# Side-chain changes in a minibinder against a Saprospirales DUF3347 protein

The starting design was an 88-residue minibinder that sat with its fourth strand along a strand of the target, a DUF3347 domain-containing protein from Saprospirales. Its second and third helices rested against neighbouring target loops. All structures and binding effects described here were computed, and none was measured.

Target sequence: MKLQIIVLFLALAFLQACNSGTKTDHATEMANHTDVELNTPEEVKAEKAATPDAFDASFADGITATVYQYYLKLQMALVNSDADDAKSAAGNLAEAIGDDKPALRDLAREVAEADDLEGVRARFAELTTGLEPLFTDGITDGVIYKQYCPMAFDGAGGNWFSDVSDIRNPYYGDKMLKCGKVVAEIK

Starting binder: MKLTYVFHFRDEDGEIVEVEADTIKEALEKAKKVEKENPGIKTLALDVYKGDEIPTQFEFPDLIAFLEELVERLGAPAFDKAMLRPPQ

Predicted complex (target, then binder):
Amino acid sequence: MKLQIIVLFLALAFLQACNSGTKTDHATEMANHTDVELNTPEEVKAEKAATPDAFDASFADGITATVYQYYLKLQMALVNSDADDAKSAAGNLAEAIGDDKPALRDLAREVAEADDLEGVRARFAELTTGLEPLFTDGITDGVIYKQYCPMAFDGAGGNWFSDVSDIRNPYYGDKMLKCGKVVAEIK
Amino acid sequence: MKLTYVFHFRDEDGEIVEVEADTIKEALEKAKKVEKENPGIKTLALDVYKGDEIPTQFEFPDLIAFLEELVERLGAPAFDKAMLRPPQ
């Protein structure tokens, strides 16, 4: 039987307590979840607004830094489910890339030209994949967090980059704001 | 690799209640039982563990109801399979 209340995160394989929700001493390891409750529109908006415009990653090339800045604006617009702001940031990102990387510029333009929020999110995922080598090869200091939600696109999965380790999901926005995990740190 | 689903709740006394299961179907069944047996309990989060990896977290409003709708649409085995898939 595997229906037990567990203190497991820790010493963890020790407790296979399966229980129908009786009170336990296990909870101390999970206190982090008890301090955050995203129950009202104001609380969700406040959590999303806590993402700063500034980031600590440094790049060898100023164009790459500008691309990353617009990428973060694009990512945050999708967290807010704002297709118009996302498309605007993608257009600026395409202009920053310029002529030297036309395939990446075209990916960014596809985001800017998508018809609706769902299309913007799909093209954003493709742009994210295309930008990874630019950020990986270009970073000289600081960190970029590669994040992942397995439920994006109905279970196909989706990645994104963030300047913070906290999860703010660009594929679901408010519906599943904190769905995902950090899967890599780009340094 | 084995999945472990852990739902976290806070009861009216402020204490944490947890249930765990190896499939999303069982996890949702146990979580619903906790809600039924404990009126006023608050659902906080679902953590999904795959071995020693950092868990995938689900923390948002109406968590159980939304996950039930998602699982009904995808199928419970497909949900479990998606959680096992390596990130790309």

Binder Q57 and E59 paired through their backbones with target G180 and K178. Binder F58, L70 and F79 gathered around target M151, while binder E53 and R73 formed salt bridges with target K181 and D154, respectively. Every mutation below was made in the binder, on the best design so far, the incumbent.

## P to F at position 86

P86, in the binder's C-terminal loop, only grazed target Y148. The bottom line on phenylalanine was far poorer predicted binding, and the starting design stayed. The variant could not be placed reliably on the target, so contacts offered no explanation. Proline may have held the tail in a useful shape.

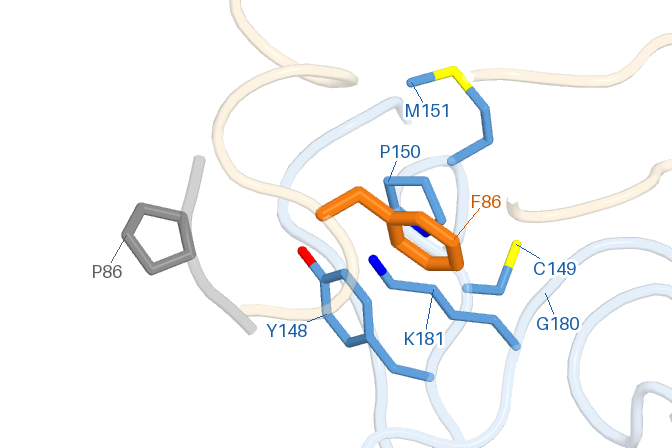
P to F at position 86, with the old side chain gray, the new one orange, and target residues including Y148, P150 and K181 blue. These views use one predicted model apiece and draw its polar contacts as dashes; the text goes by what most predictions agree on, which may be fewer bonds.

## A to I at position 82 and P to V at position 87

A82, in the third helix, touched target G155, and P87 in the tail lay on target Y148 and V183. Together, the mutations gave improved predicted affinity, and both were carried forward. I82 reached target P150 and M151 as well as G155, while V87 kept the proline's partners. In the shifted pose, binder R85 gained hydrogen bonds to target Y148 and the P150 backbone. Fuller coverage of a nonpolar patch plausibly helped, though this variant could not divide the credit.

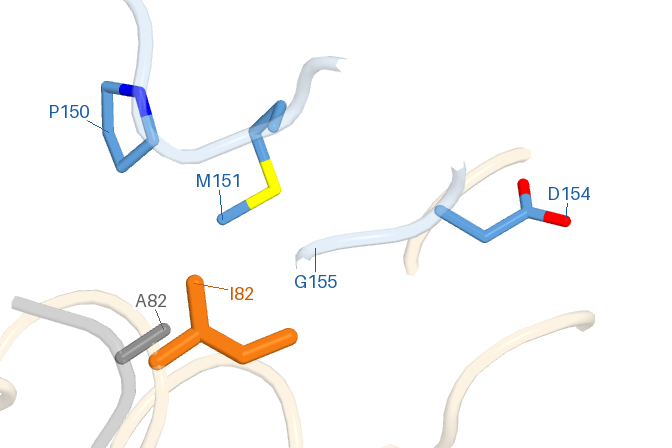
A to I at position 82, with target P150, M151, D154 and G155.

## E to S at position 18 and T to H at position 56

E18, in the second strand, had no lasting target contact, while T56, in the fourth, sat against target P150 and G180. This variant was expected to bind more weakly than the incumbent and was set aside. S18 met target H26, and H56 touched Y148, P150 and K181 but left G180. The ring may have fitted poorly beside the paired strands, but either mutation could have been responsible.

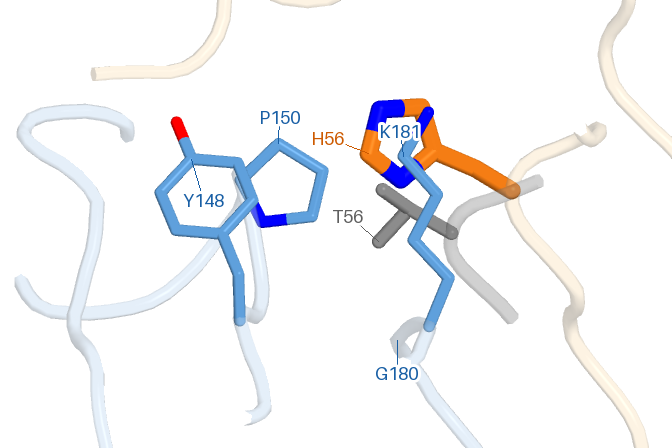
T to H at position 56, with target Y148, P150, G180 and K181.

## A to G at position 45

A45, in the third strand, had touched target H33 at the start but had no regular partner in the incumbent. Following the change to glycine, modelled binding was greatly enhanced, and the mutation was kept. G45 had no regular partner either. The binder shifted, its R10 forming a salt bridge with target D35, and its K42 and Q57 meeting target E37 and K178. The benefit was presumably indirect, since local contacts did not explain it.

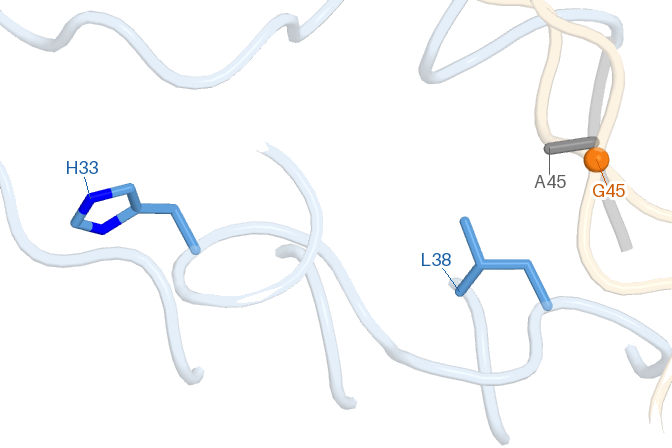
A to G at position 45, with target H33 and L38.

## F to L at position 58

F58 projected from the fourth strand onto target M151, M176 and C179. For leucine, the prediction came down to much poorer binding, so F58 stayed. L58 retained only M151. A broad aromatic ring suits sulfur-containing side chains, and the smaller leucine probably could not span this patch.

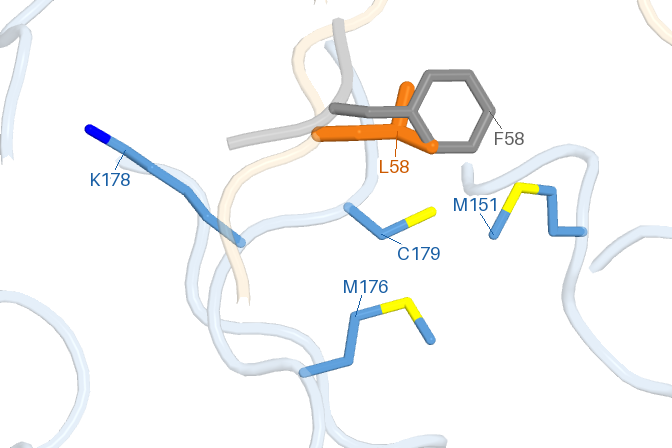
F to L at position 58, with target M151, M176, K178 and C179.

## E to K at position 59

E59, next along the strand, leaned on target L38 and K178 and paired with the K178 backbone. With lysine introduced, computed affinity was roughly conserved, and the incumbent stood. K59 preserved those contacts and added hydrogen bonds to the backbone of target T34 and V36. Tolerance of a charge reversal suggested that the main chain mattered more here than the charge.

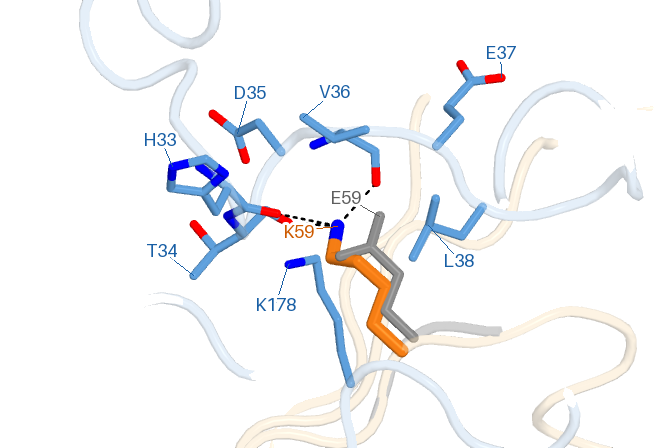
E to K at position 59, with target T34, V36, L38 and K178 among the residues drawn.

## R to Y at position 73

R73, in the second helix, formed a salt bridge with target D154. The tyrosine variant was predicted to bind far more weakly than the incumbent and was dropped. Y73 found no stable partner, and binder F58 lost target M176 as the pose moved. A neutral ring apparently could not replace arginine's reach and positive charge.

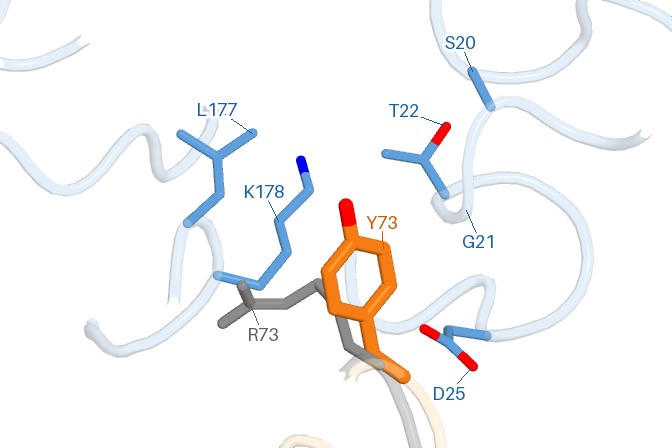
R to Y at position 73, with the old binder overlaid on the new pose and target S20, G21, T22, D25, L177 and K178 drawn.

## Y to P at position 49 and F to Q at position 58

Y49, in the third strand, rested on target H26, and F58 covered target M151, M176 and C179. After both mutations, predicted binding was sharply reduced, and neither was kept. No trustworthy bound arrangement emerged. Proline can disrupt a strand and glutamine is polar for a methionine-rich surface, so either could have done the damage.

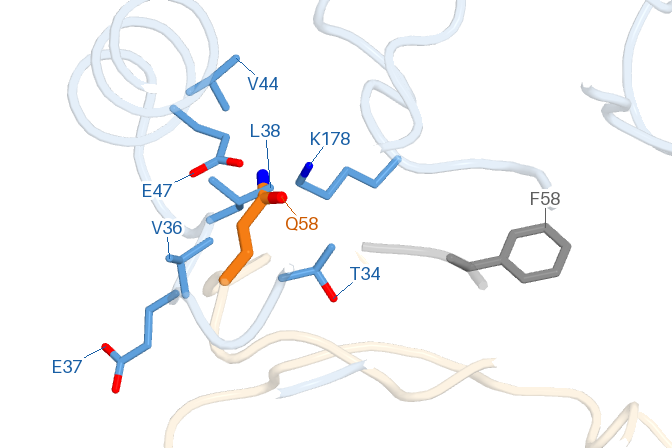
F to Q at position 58, overlaid on the earlier pose, with target residues including V36, E37, L38 and K178.

## Q to A at position 57

Q57, in the fourth strand, lay against target I167 and K178 while pairing with the G180 backbone. The computed verdict on alanine was far poorer binding, so glutamine remained. A57 kept the backbone pairing but lost the packing. The longer side chain may have steadied this incumbent's pose.

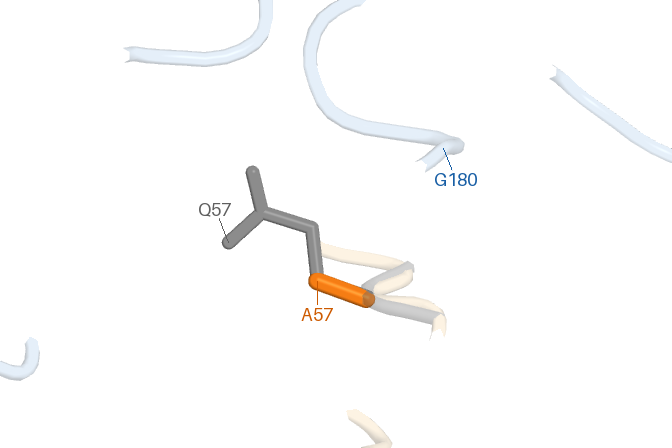
Q to A at position 57, with target G180 and the old binder overlaid on the new pose.

## F to W at position 79

F79, in the third helix, pressed on target M151. Placed there, tryptophan gave a severely compromised predicted affinity and was not retained. W79 still touched M151, but the binder moved, losing contacts from its R10 to target D35 and from its K42 and L44 to target E37. The larger ring probably could not fit without reseating the interface.

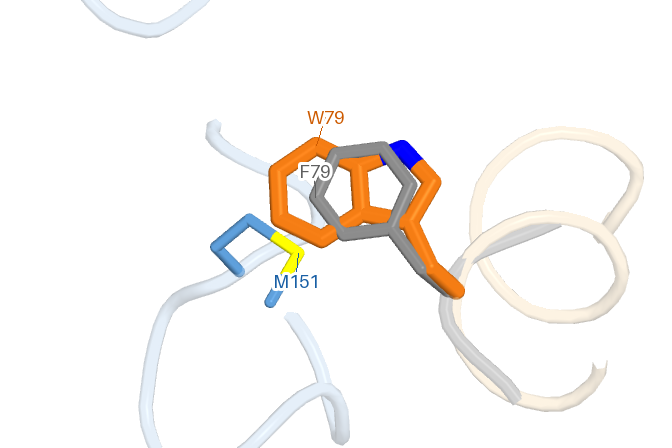
F to W at position 79, with target M151 and the old binder overlaid on the new pose.

## T to E at position 56

T56 was still tucked against target P150 and G180. The glutamate variant was expected to show much weaker binding than the incumbent and was discarded. It had no dependable pose to inspect, but pushing a longer, charged side chain against proline and glycine would plausibly be costly.

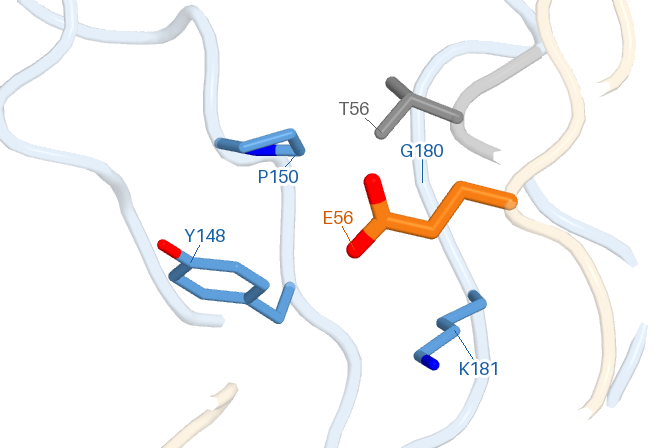
T to E at position 56, with target Y148, P150, G180 and K181.

## H to N at position 8 and T to I at position 56

H8, in the first strand, by now had no persistent target contact, and T56 touched target P150 and G180. Following these mutations, modelled binding was greatly reduced, and the incumbent held. N8 stayed unengaged, while I56 kept the threonine's partners and added target K181. Binder R10 lost its salt bridges to target D35 and E37. Position 56 may favor threonine's small size or hydroxyl, consistent with the histidine and glutamate variants, although N8 could have contributed.

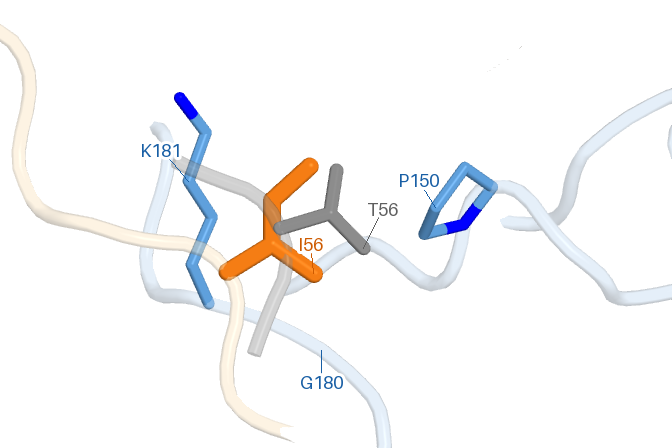
T to I at position 56, with target P150, G180 and K181.

## I to A at position 82

I82 reached from the third helix to target P150, M151 and G155. The upshot of restoring alanine was poorer predicted binding, so isoleucine stayed. A82 touched only G155, and binder R85 lost its hydrogen bond to target Y148. Because V87 was unchanged, this variant isolated a contribution from I82, probably its hydrophobic coverage.

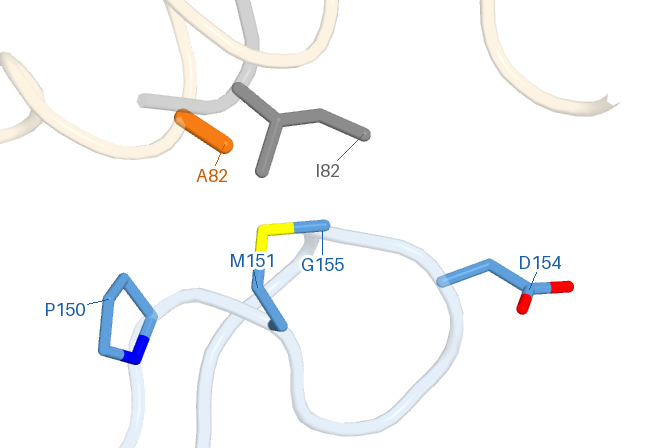
I to A at position 82, with target P150, M151, D154 and G155.

## F to A at position 60

F60, in the loop after the fourth strand, lay on target K175 and M176. Introduced here, alanine improved the computed affinity and was carried forward. A60 kept only M176, but binder E59 gained backbone pairing with target L177, and binder F66 met target Y172 and K175. Removing the ring may have let the strand and second helix settle more snugly, outweighing the loss of binder R10's salt bridges.

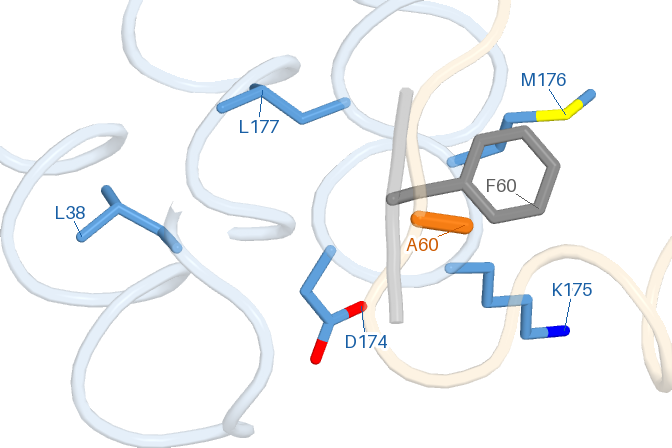
F to A at position 60, with target L38, D174, K175, M176 and L177.

## P to F at position 55 and A to M at position 60

P55, just before the fourth strand, brushed target G180 and K181, and A60 touched target M176. This variant was predicted to bind far more weakly than the incumbent and went no further. F55 lay on target P150 and K181, and M60 moved to K175. Binder Q57 and E59 lost their backbone pairing with target G180 and L177. Added bulk at either end may have pried the strand away.

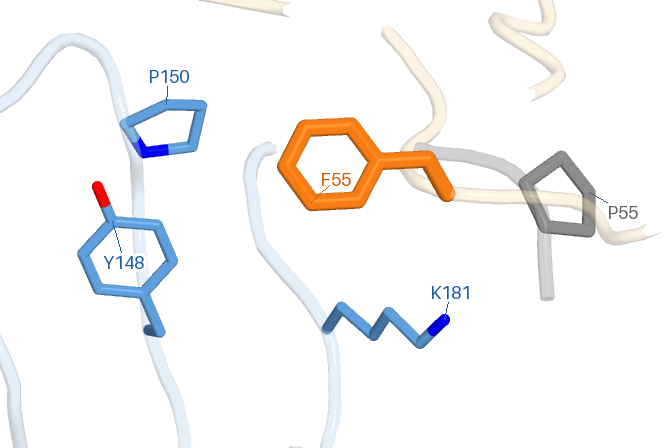
P to F at position 55, with target Y148, P150 and K181 and the old binder overlaid on the new pose.

## Q to K at position 57 and F to L at position 58

Q57 now contacted the target through backbone pairing with G180, and F58 still covered M151, M176 and C179. With both strand residues changed, predicted binding fell steeply, and the incumbent remained. K57 kept its pairing. L58 paired with the target K178 backbone, but of the ring's partners it held only M176. Leucine alone had already been costly, so its incomplete coverage was a likely cause, leaving the effect of lysine unresolved.

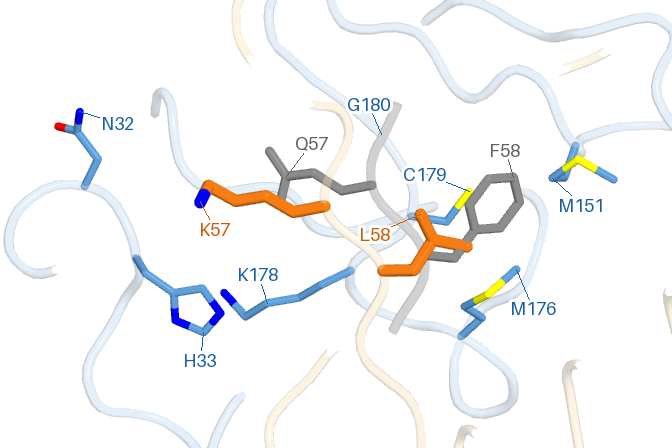
Q to K at position 57 and F to L at position 58, with target residues including M151, M176, K178, C179 and G180.

## P to N at position 55

P55 made only glancing contact with target G180 and K181 from its loop. The bottom line on asparagine was much poorer predicted binding, and proline stayed. N55 skimmed K181, but its neighbours came loose: binder E53 and I54 lost their bonds to target K181, and binder T56 left target G180. Proline's rigidity probably organized the entry into the strand, which would also fit the phenylalanine variant.

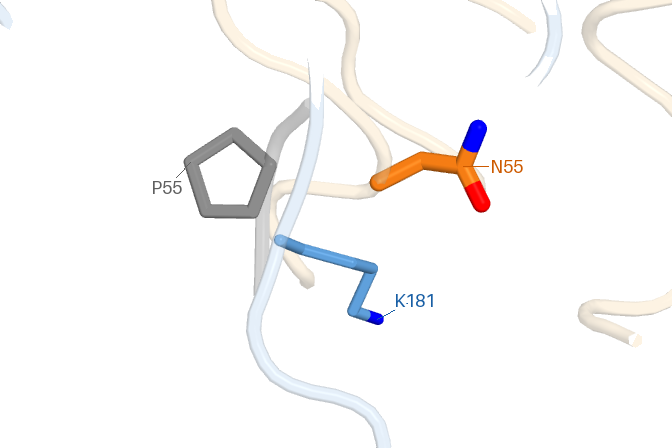
P to N at position 55, with target K181 and the old binder overlaid on the new pose.

## The resulting design and the target's preferences

The best design carried A to G at position 45, F to A at position 60, A to I at position 82 and P to V at position 87. Its predicted binding was far better than that of the start, and its interface was modelled with confidence.

Final binder: MKLTYVFHFRDEDGEIVEVEADTIKEALEKAKKVEKENPGIKTLGLDVYKGDEIPTQFEAPDLIAFLEELVERLGAPAFDKIMLRPVQ

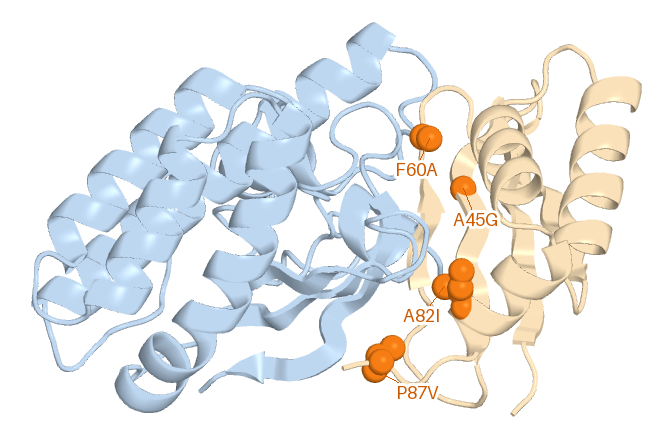
The whole final complex, with the target pale blue, the binder pale orange and the side chains that differ from the start as orange spheres.

The predictions favored a binder strand paired with target L177, K178 and G180, beside a closely fitted hydrophobic cluster over target P150, M151 and M176. In the binder, that meant phenylalanine at 58 and 79 and isoleucine at 82. Around the rim, they favored arginine at 73 facing target D154, and the best model also had binder E53 bridged to target K181 and binder R85 hydrogen-bonded to target Y148 and nearby backbone.

Along the binder strand and its flanks, the preferences were a rigid proline at 55, a compact threonine at 56, glutamine over alanine at 57 and a small side chain at 60, while 59 accepted either charge. Glycine at 45 and proline at 86 were favored despite little direct contact. The predictions argued against shrinking 58 or 82, enlarging 60 or 79, placing a negative charge at 56 and giving up the salt bridge at 73.